Interviewer: The target is a bacterial PqqD family protein: MIHPFTFRVSVAPDVLFQVMGEEAVMLNLKTELYLGLDAMGTRMWLLLTESPSIQLAYDSLLEEYDVEPARLERELNEFIDKLLEQSLIELGPGELSTSGMPR

The starting binder is a nanobody, numbered sequentially rather than by antibody convention: EVQLVESGGGLVQPGGSLTLSCAASGFTGSLDTMAWYRQAPGKKRELVAYIDSYGYTKYMDSVKGRFTISRDNAKNSVYLQMNSLRAEDTAVYYCAKGDIFSEFGIAESYDYWGQGTLVTVSS

Structure prediction before any mutation:
Amino acid sequence: MIHPFTFRVSVAPDVLFQVMGEEAVMLNLKTELYLGLDAMGTRMWLLLTESPSIQLAYDSLLEEYDVEPARLERELNEFIDKLLEQSLIELGPGELSTSGMPR
Amino acid sequence: EVQLVESGGGLVQPGGSLTLSCAASGFTGSLDTMAWYRQAPGKKRELVAYIDSYGYTKYMDSVKGRFTISRDNAKNSVYLQMNSLRAEDTAVYYCAKGDIFSEFGIAESYDYWGQGTLVTVSS
Repeated sequence: MIHPFTFRVSVAPDVLFQVMGEEAVMLNLKTELYLGLDAMGTRMWLLLTESPSIQLAYDSLLEEYDVEPARLERELNEFIDKLLEQSLIELGPGELSTSGMPR
Repeated sequence: EVQLVESGGGLVQPGGSLTLSCAASGFTGSLDTMAWYRQAPGKKRELVAYIDSYGYTKYMDSVKGRFTISRDNAKNSVYLQMNSLRAEDTAVYYCAKGDIFSEFGIAESYDYWGQGTLVTVSS
């Protein structure tokens, strides 16, 4: 699926996330899903959830990795799809709804 | 469907070297993790090394400095260079493929496995 890169990624409620070296583990308390992330997945997660938009996360990843822009675009969309499928994140418009920050 | 085929196993003397290869076919995804596992007789299958889609690698402590995992995305292949082999490295070596959620030697997180290739280190 292709997501609007102007959207913001937020961590879903009741998700615990712990970095372990260059990798991470996650627990979704509502679904009882336990997942690990490899090093690339961990970096994508951190940039997505800490950036005000997908576009800024993408730009940072493109600077950080020696990867073709079209490949990174496809892979970032695929990663977002996997996180949504597992109920680990939520998407929303960035600047259009700035009253009340996600928790 | 993904199929993984290992090769390169054999009989080698202590201190010797071997290169294992794993060719993947039927691959259609991205953001994968590839790993080598091994299983010695009477022991549980254990992670030897893994490599993610962007080249990050991790090794079990006992093989660090002796083994090197690498991948060639154009050939859909992963390799394990094994140097300074020891008797305790004797095992069936398995190639495994998972997605971005596969990590840390959690064998159940890998979706595809090869049939294995035997490495015997003996004088």

Where do they meet?

Designer: All structures and binding effects here are computed, not measured. The target offers hydrophobic helix and strand residues, including Met40, Phe79, Leu83, Leu35 and Leu37, alongside acidic Glu23, Asp38, Glu75 and Glu78. All three binder CDR loops make contact.

Interviewer: Would the binder with p.Asp99Tyr, p.Glu103Phe and p.Phe104Val bind less well than the start?

Designer: Yes, less well, in the prediction. The original CDR3 residues form a salt bridge with target Lys82 and touch Gly36 and Glu23. The variant has no reliable pose, so the cause is unclear.

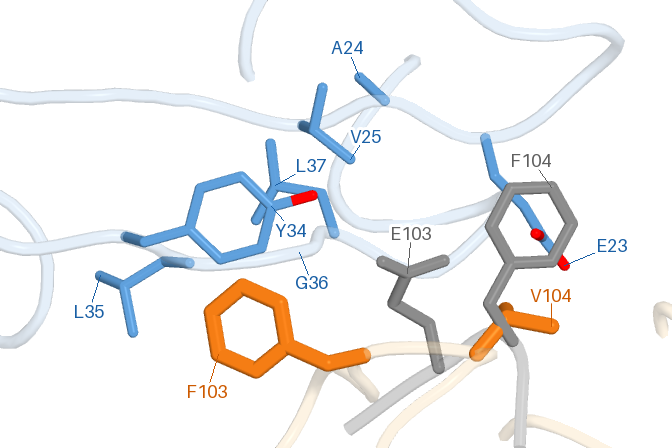
Binder p.Glu103Phe and p.Phe104Val overlaid on the starting pose near target Glu23 and Gly36, with old side chains gray, new ones orange and target residues blue. These views use one predicted model apiece and draw its polar contacts as dashes; the description keeps to bonds found in a majority of the models.

Interviewer: Do p.Ser30Asn, p.Ser102Lys and p.Phe104Tyr do anything to binding at all?

Designer: Yes, they are predicted to weaken it. Ser30 originally hydrogen-bonds to target Glu78, Ser102 grazes target Asp38, and Phe104 meets target Glu23. Where the replacements settle is uncertain.

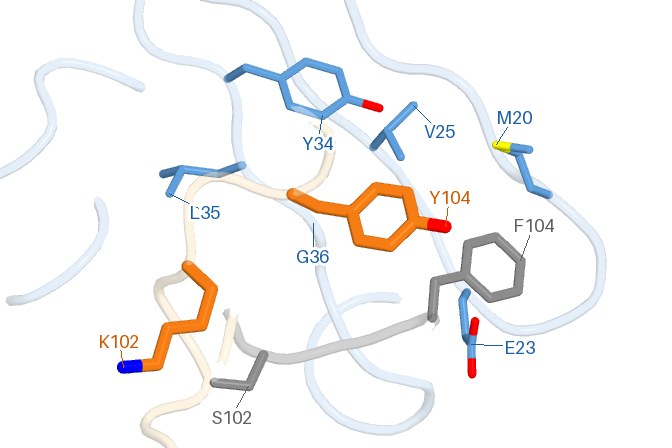
Binder p.Phe104Tyr and p.Ser102Lys overlaid near target Glu23 and Tyr34.

Interviewer: What is the expected affinity change for p.Phe104Pro?

Designer: A large predicted increase, making this the parent sequence for subsequent designs. Proline keeps the contact with target Glu23 and adds Asp38. Binder Tyr54 gains target Met44 and Leu72, and binder Asp52 gains packing against target Met40, although losses include Asp99's salt bridge. Proline restricts the backbone, which may help CDR3 seat the whole binder better.

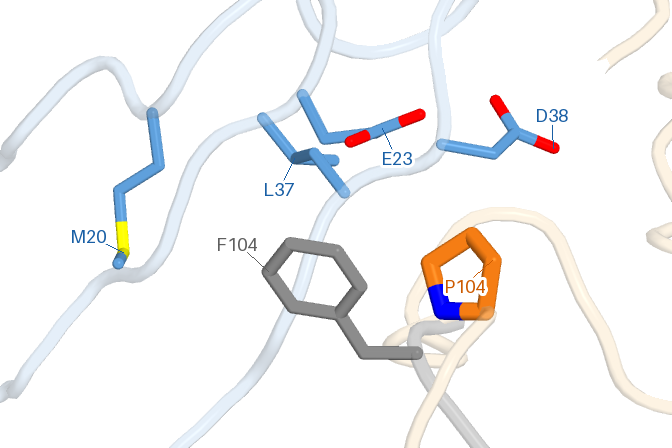
Binder p.Phe104Pro beside target Glu23 and Asp38.

Interviewer: Briefly: p.Thr33Arg, p.Tyr54Asp and p.Pro104Asn, and binding?

Designer: They greatly impair predicted binding, leaving no dependable pose. The design gives up Thr33, which hydrogen-bonds to target Asp38, along with the extensively packed Tyr54 ring and the proline. Any could matter.

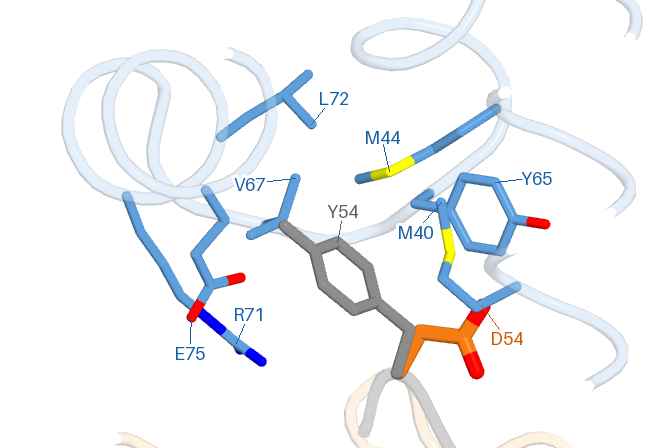
Binder p.Tyr54Asp overlaid near target Met40 and Glu75.

Interviewer: Can p.Ser30Arg, p.Ser53Gln and p.Ile100His be regarded as beneficial?

Designer: No, they are predicted to be highly detrimental. Ser30 normally bonds to target Glu78, and Ser53's backbone to target Arg71. Ile100 rests against target Gly41 and Phe79, where polar histidine may fit poorly, but the new contacts are unresolved.

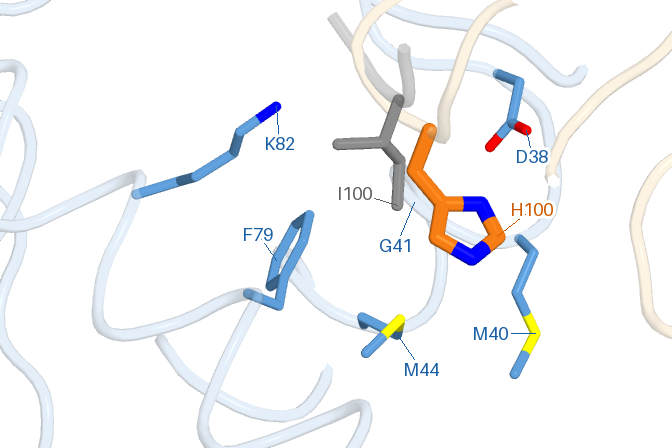
Binder p.Ile100His near target Gly41 and Phe79.

Interviewer: Would p.Leu31Lys, p.Thr33Tyr and p.Pro104Lys make it bind less well than the parent sequence?

Designer: Yes, far less well, as modelled. Leu31 in CDR1 lies against target Glu75, Glu78 and Phe79. Lysine might seem suited to those acids, but this design also removes Thr33 and Pro104, and it cannot be placed reliably.

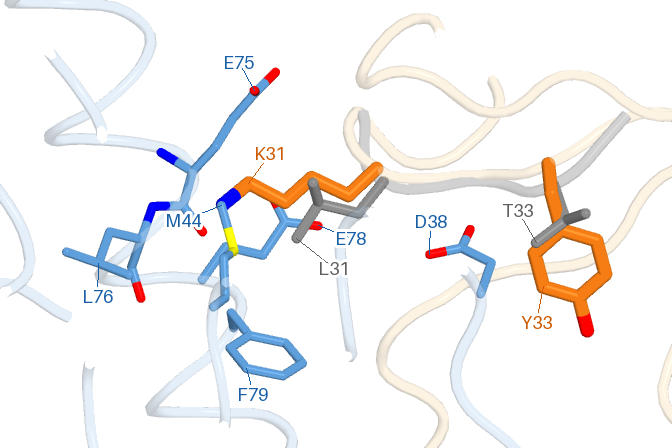
Binder p.Leu31Lys and p.Thr33Tyr overlaid near target Asp38 and Phe79.

Interviewer: Does p.Phe101His do anything to binding?

Designer: Yes, it sharply weakens predicted binding. Phe101 in CDR3 nestles among target Met26, Leu35, Leu37, Lys82 and Leu83, with a backbone hydrogen bond to Gly36. Histidine yields no trustworthy pose; its smaller, polar ring probably suits this greasy pocket poorly.

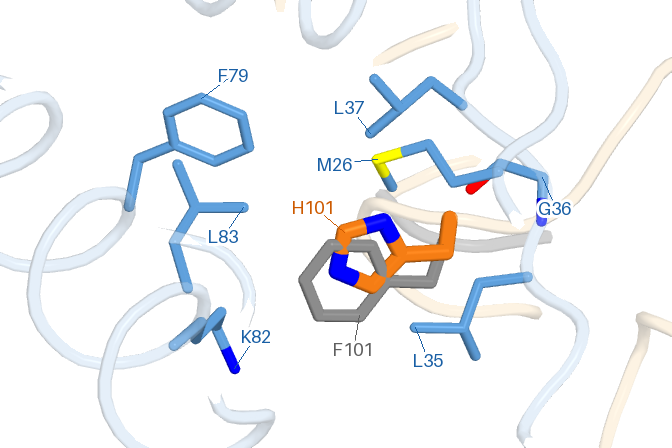
Binder p.Phe101His overlaid near target Leu35, Leu37 and Leu83.

Interviewer: What affinity change is expected for p.Tyr54Met?

Designer: A large computed decrease. Tyr54 in CDR2 fits among target Met40, Met44, Tyr65, Val67, Arg71 and Leu72, and hydrogen-bonds to Glu75. Methionine's placement is uncertain, but it lacks both ring and hydroxyl, suggesting that hydrophobicity alone is insufficient.

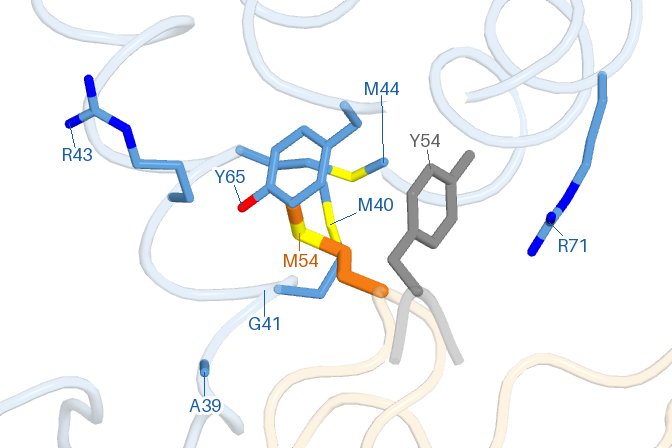
Binder p.Tyr54Met overlaid near target Met40 and Tyr65.

Interviewer: Briefly: p.Tyr54Phe, p.Ile100Leu and p.Ser102Val?

Designer: They severely impair modelled binding, with no clear pose. Phenylalanine lacks the hydroxyl for target Glu75, leucine changes the branching beside target Phe79, and valine replaces a serine that only brushes the target. The hydroxyl may matter, but this design doesn't isolate it.

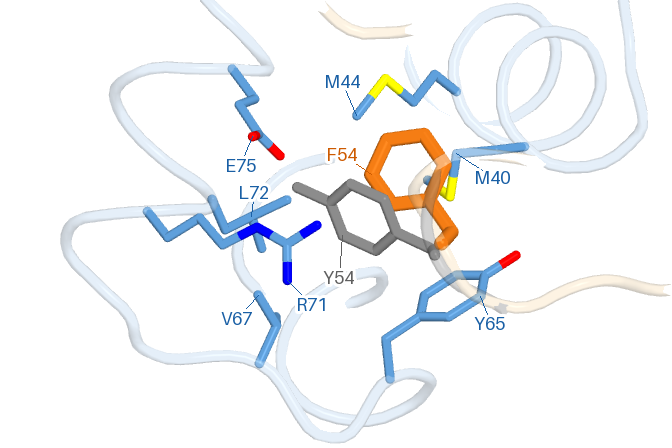
Binder p.Tyr54Phe overlaid near target Tyr65 and Glu75.

Interviewer: Can p.Ser30Gly, p.Ser102Thr and p.Glu103Ile be regarded as beneficial?

Designer: Yes, they are predicted to be beneficial, and all three join the parent sequence. Position 103 trades contact with target Val25 and a hydrogen bond to Tyr34 for packing against Leu35 and Gly36. Gly30 loses serine's bond to target Glu78, while Thr102 remains peripheral. Elsewhere, Leu31 gains target Met44 and Tyr50 gains target Asp38, though Ile100 loses its backbone bond to that aspartate. Swapping an acid for a hydrophobe on this acidic target may help, but the credit cannot be divided.

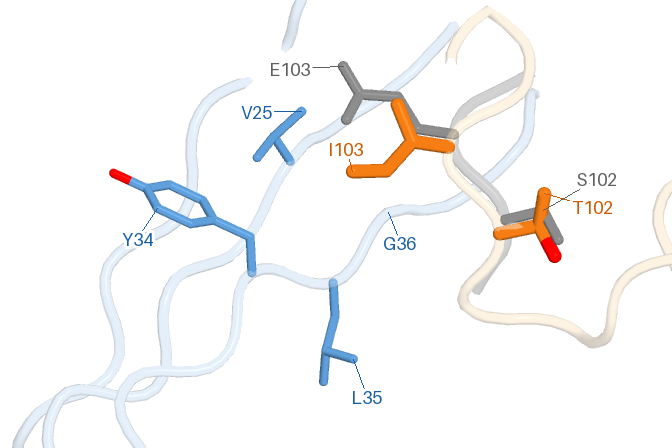
Binder p.Glu103Ile and p.Ser102Thr beside target Leu35 and Gly36.

Interviewer: Would the design with p.Tyr50Gly, p.Ser53Asp and p.Phe101Pro bind less well?

Designer: Yes, predicted binding is far weaker, without a credible pose. Glycine removes the side chain that hydrogen-bonds to target Glu23. Proline lacks both Phe101's aromatic ring and a backbone NH to offer target Gly36.

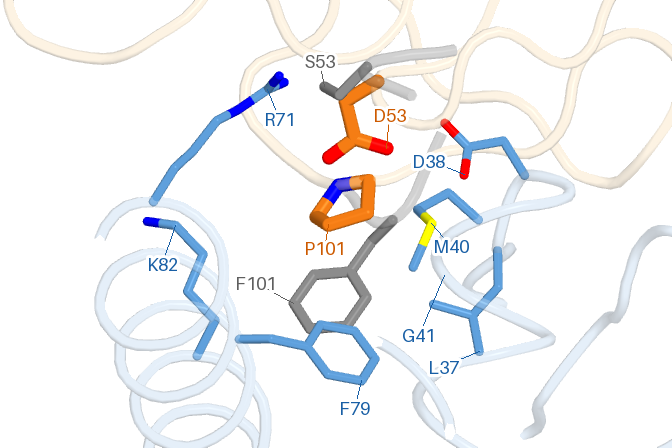
Binder p.Phe101Pro and p.Ser53Asp overlaid near target Leu37 and Arg71.

Interviewer: Does p.Tyr54Ser affect binding at all?

Designer: Yes, it greatly weakens computed binding. The geometry is uncertain, but serine, despite its hydroxyl, is probably too short to fill the pocket or reach target Glu75.

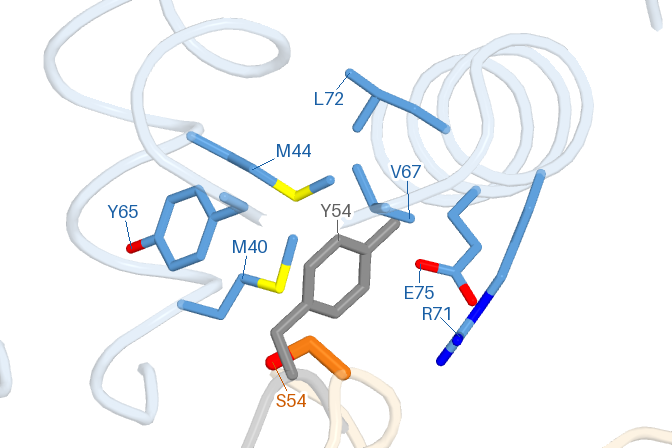
Binder p.Tyr54Ser near target Met44 and Glu75.

Interviewer: What is the expected affinity change with p.Tyr50Asp, p.Tyr54Arg and p.Phe101Tyr?

Designer: A large predicted decrease. With no firm pose, the reasons are inferences: aspartate could repel target Glu23, arginine brings charge into a largely hydrophobic pocket, and tyrosine adds a hydroxyl among the target's leucines.

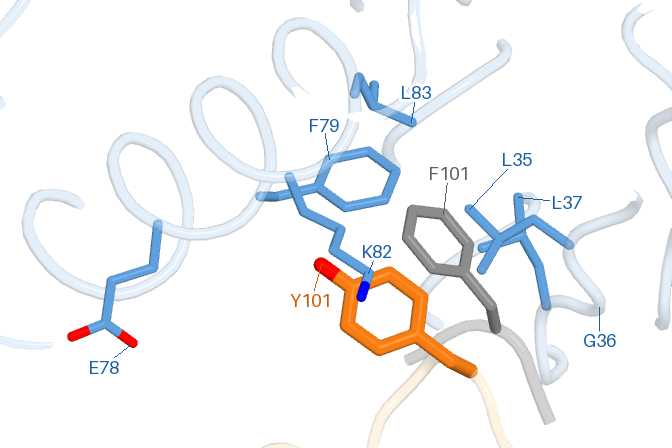
Binder p.Phe101Tyr near target Leu35 and Leu83.

Interviewer: Briefly: p.Ser53Val, p.Ile100Phe and p.Ile103Asn?

Designer: They greatly impair predicted binding. Val53 touches target Met40 but loses the backbone bond to Arg71, and Asn103 gives up packing against target Leu35. Phe100 actually gains target Leu37, Lys82 and a backbone bond to Asp38, so contacts alone don't explain so large a drop.

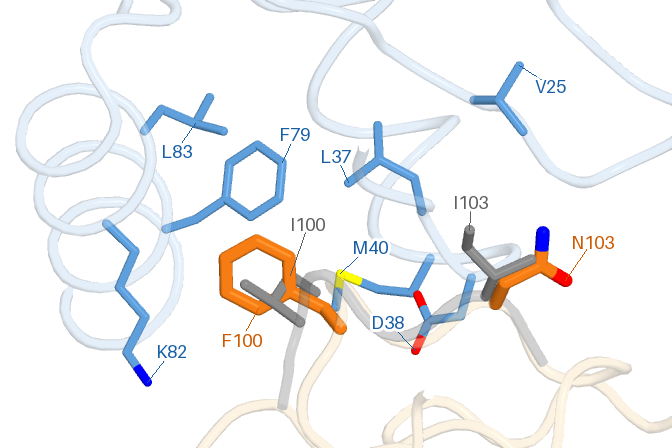
Binder p.Ile100Phe and p.Ile103Asn near target Val25, Leu37 and Phe79.

Interviewer: Can p.Tyr50Glu be regarded as beneficial for engaging the target?

Designer: No, it is detrimental in the prediction. This CDR2 tyrosine hydrogen-bonds to target Glu23 and leans on Asp38. Glutamate loses both interactions and puts negative charge beside Glu23, probably causing repulsion.

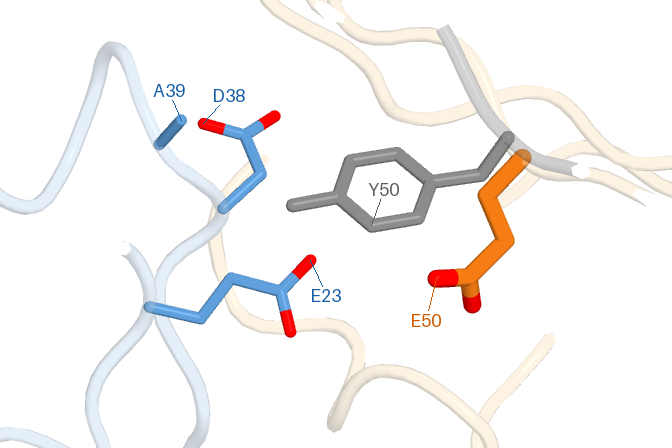
Binder p.Tyr50Glu beside target Glu23 and Asp38.

Interviewer: Would the design with p.Thr33Ser, p.Tyr54Asp and p.Ile100Val bind less well?

Designer: Yes, it is expected to bind far less well. Serine and valine trim side chains facing target Asp38 and Phe79, while aspartate replaces the ring beside target Glu75. Other results at position 54 make aspartate the likeliest cause, though no reliable pose supports this.

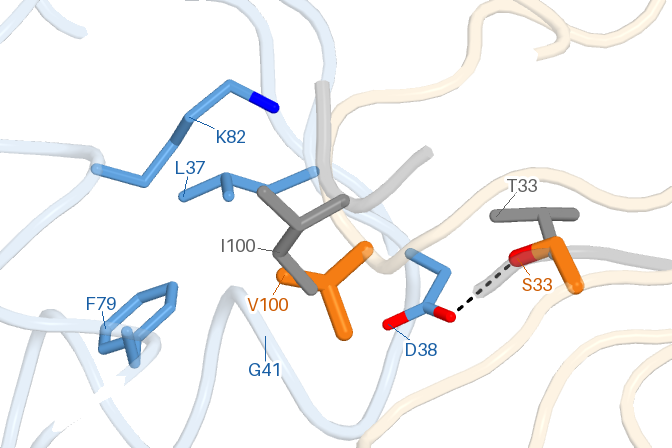
Binder p.Ile100Val and p.Thr33Ser near target Asp38 and Phe79.

Interviewer: Do p.Asp32Leu, p.Tyr54Asn and p.Ile103Tyr do anything to binding?

Designer: Yes, they weaken modelled binding greatly. Asn54 retains only target Met40 and Tyr65, losing the Glu75 hydrogen bond. Tyr103 keeps target Gly36 but loses Leu35, and position 32 still just skims target Asp38. The underfilled pocket plausibly contributes.

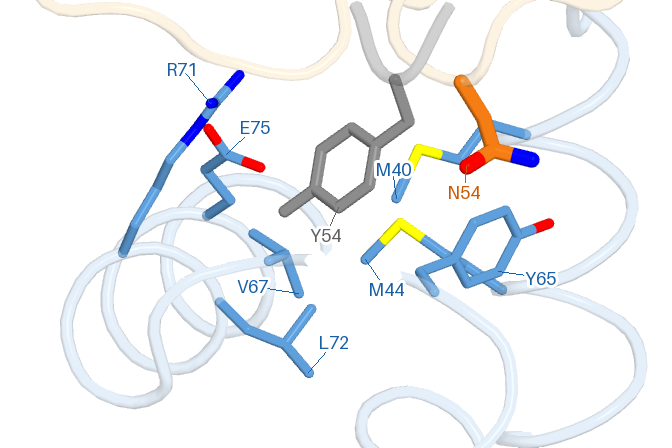
Binder p.Tyr54Asn near target Met40, Tyr65 and Glu75.

Interviewer: Which design ranks highest overall?

Designer: The one carrying p.Ser30Gly, p.Ser102Thr, p.Glu103Ile and p.Phe104Pro, with a confidently modelled interface and far better predicted binding than the start: EVQLVESGGGLVQPGGSLTLSCAASGFTGGLDTMAWYRQAPGKKRELVAYIDSYGYTKYMDSVKGRFTISRDNAKNSVYLQMNSLRAEDTAVYYCAKGDIFTIPGIAESYDYWGQGTLVTVSS

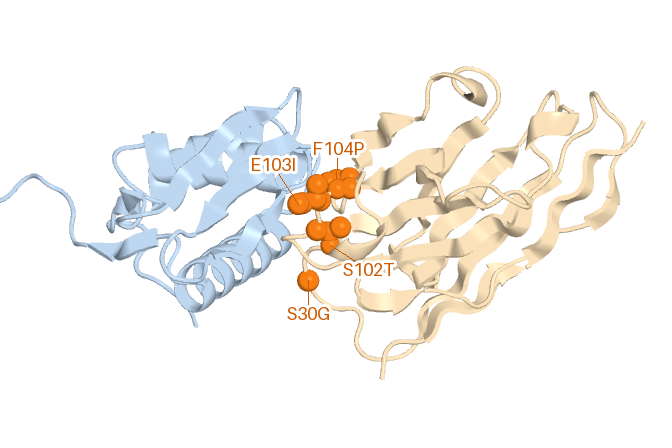
The final complex, with the target pale blue, the binder pale orange and side chains that differ from the start as orange spheres.

Interviewer: What does this target want from a binder?

Designer: The predictions favor two aromatic anchors: Tyr54 between the target's Met40, Met44 and Glu75, and Phe101 among its Leu35, Leu37 and Leu83. They favor proline at binder position 104 and, as a group, Gly30, Thr102 and Ile103. Around these, the best binder keeps aliphatic Leu31 and Ile100 against target Phe79, while its Thr33, Tyr50 and Lys58 supply polar partners for target Asp38 and Glu23. The predictions argue against shrinking either anchor, making position 101 polar, or placing an acid at position 50.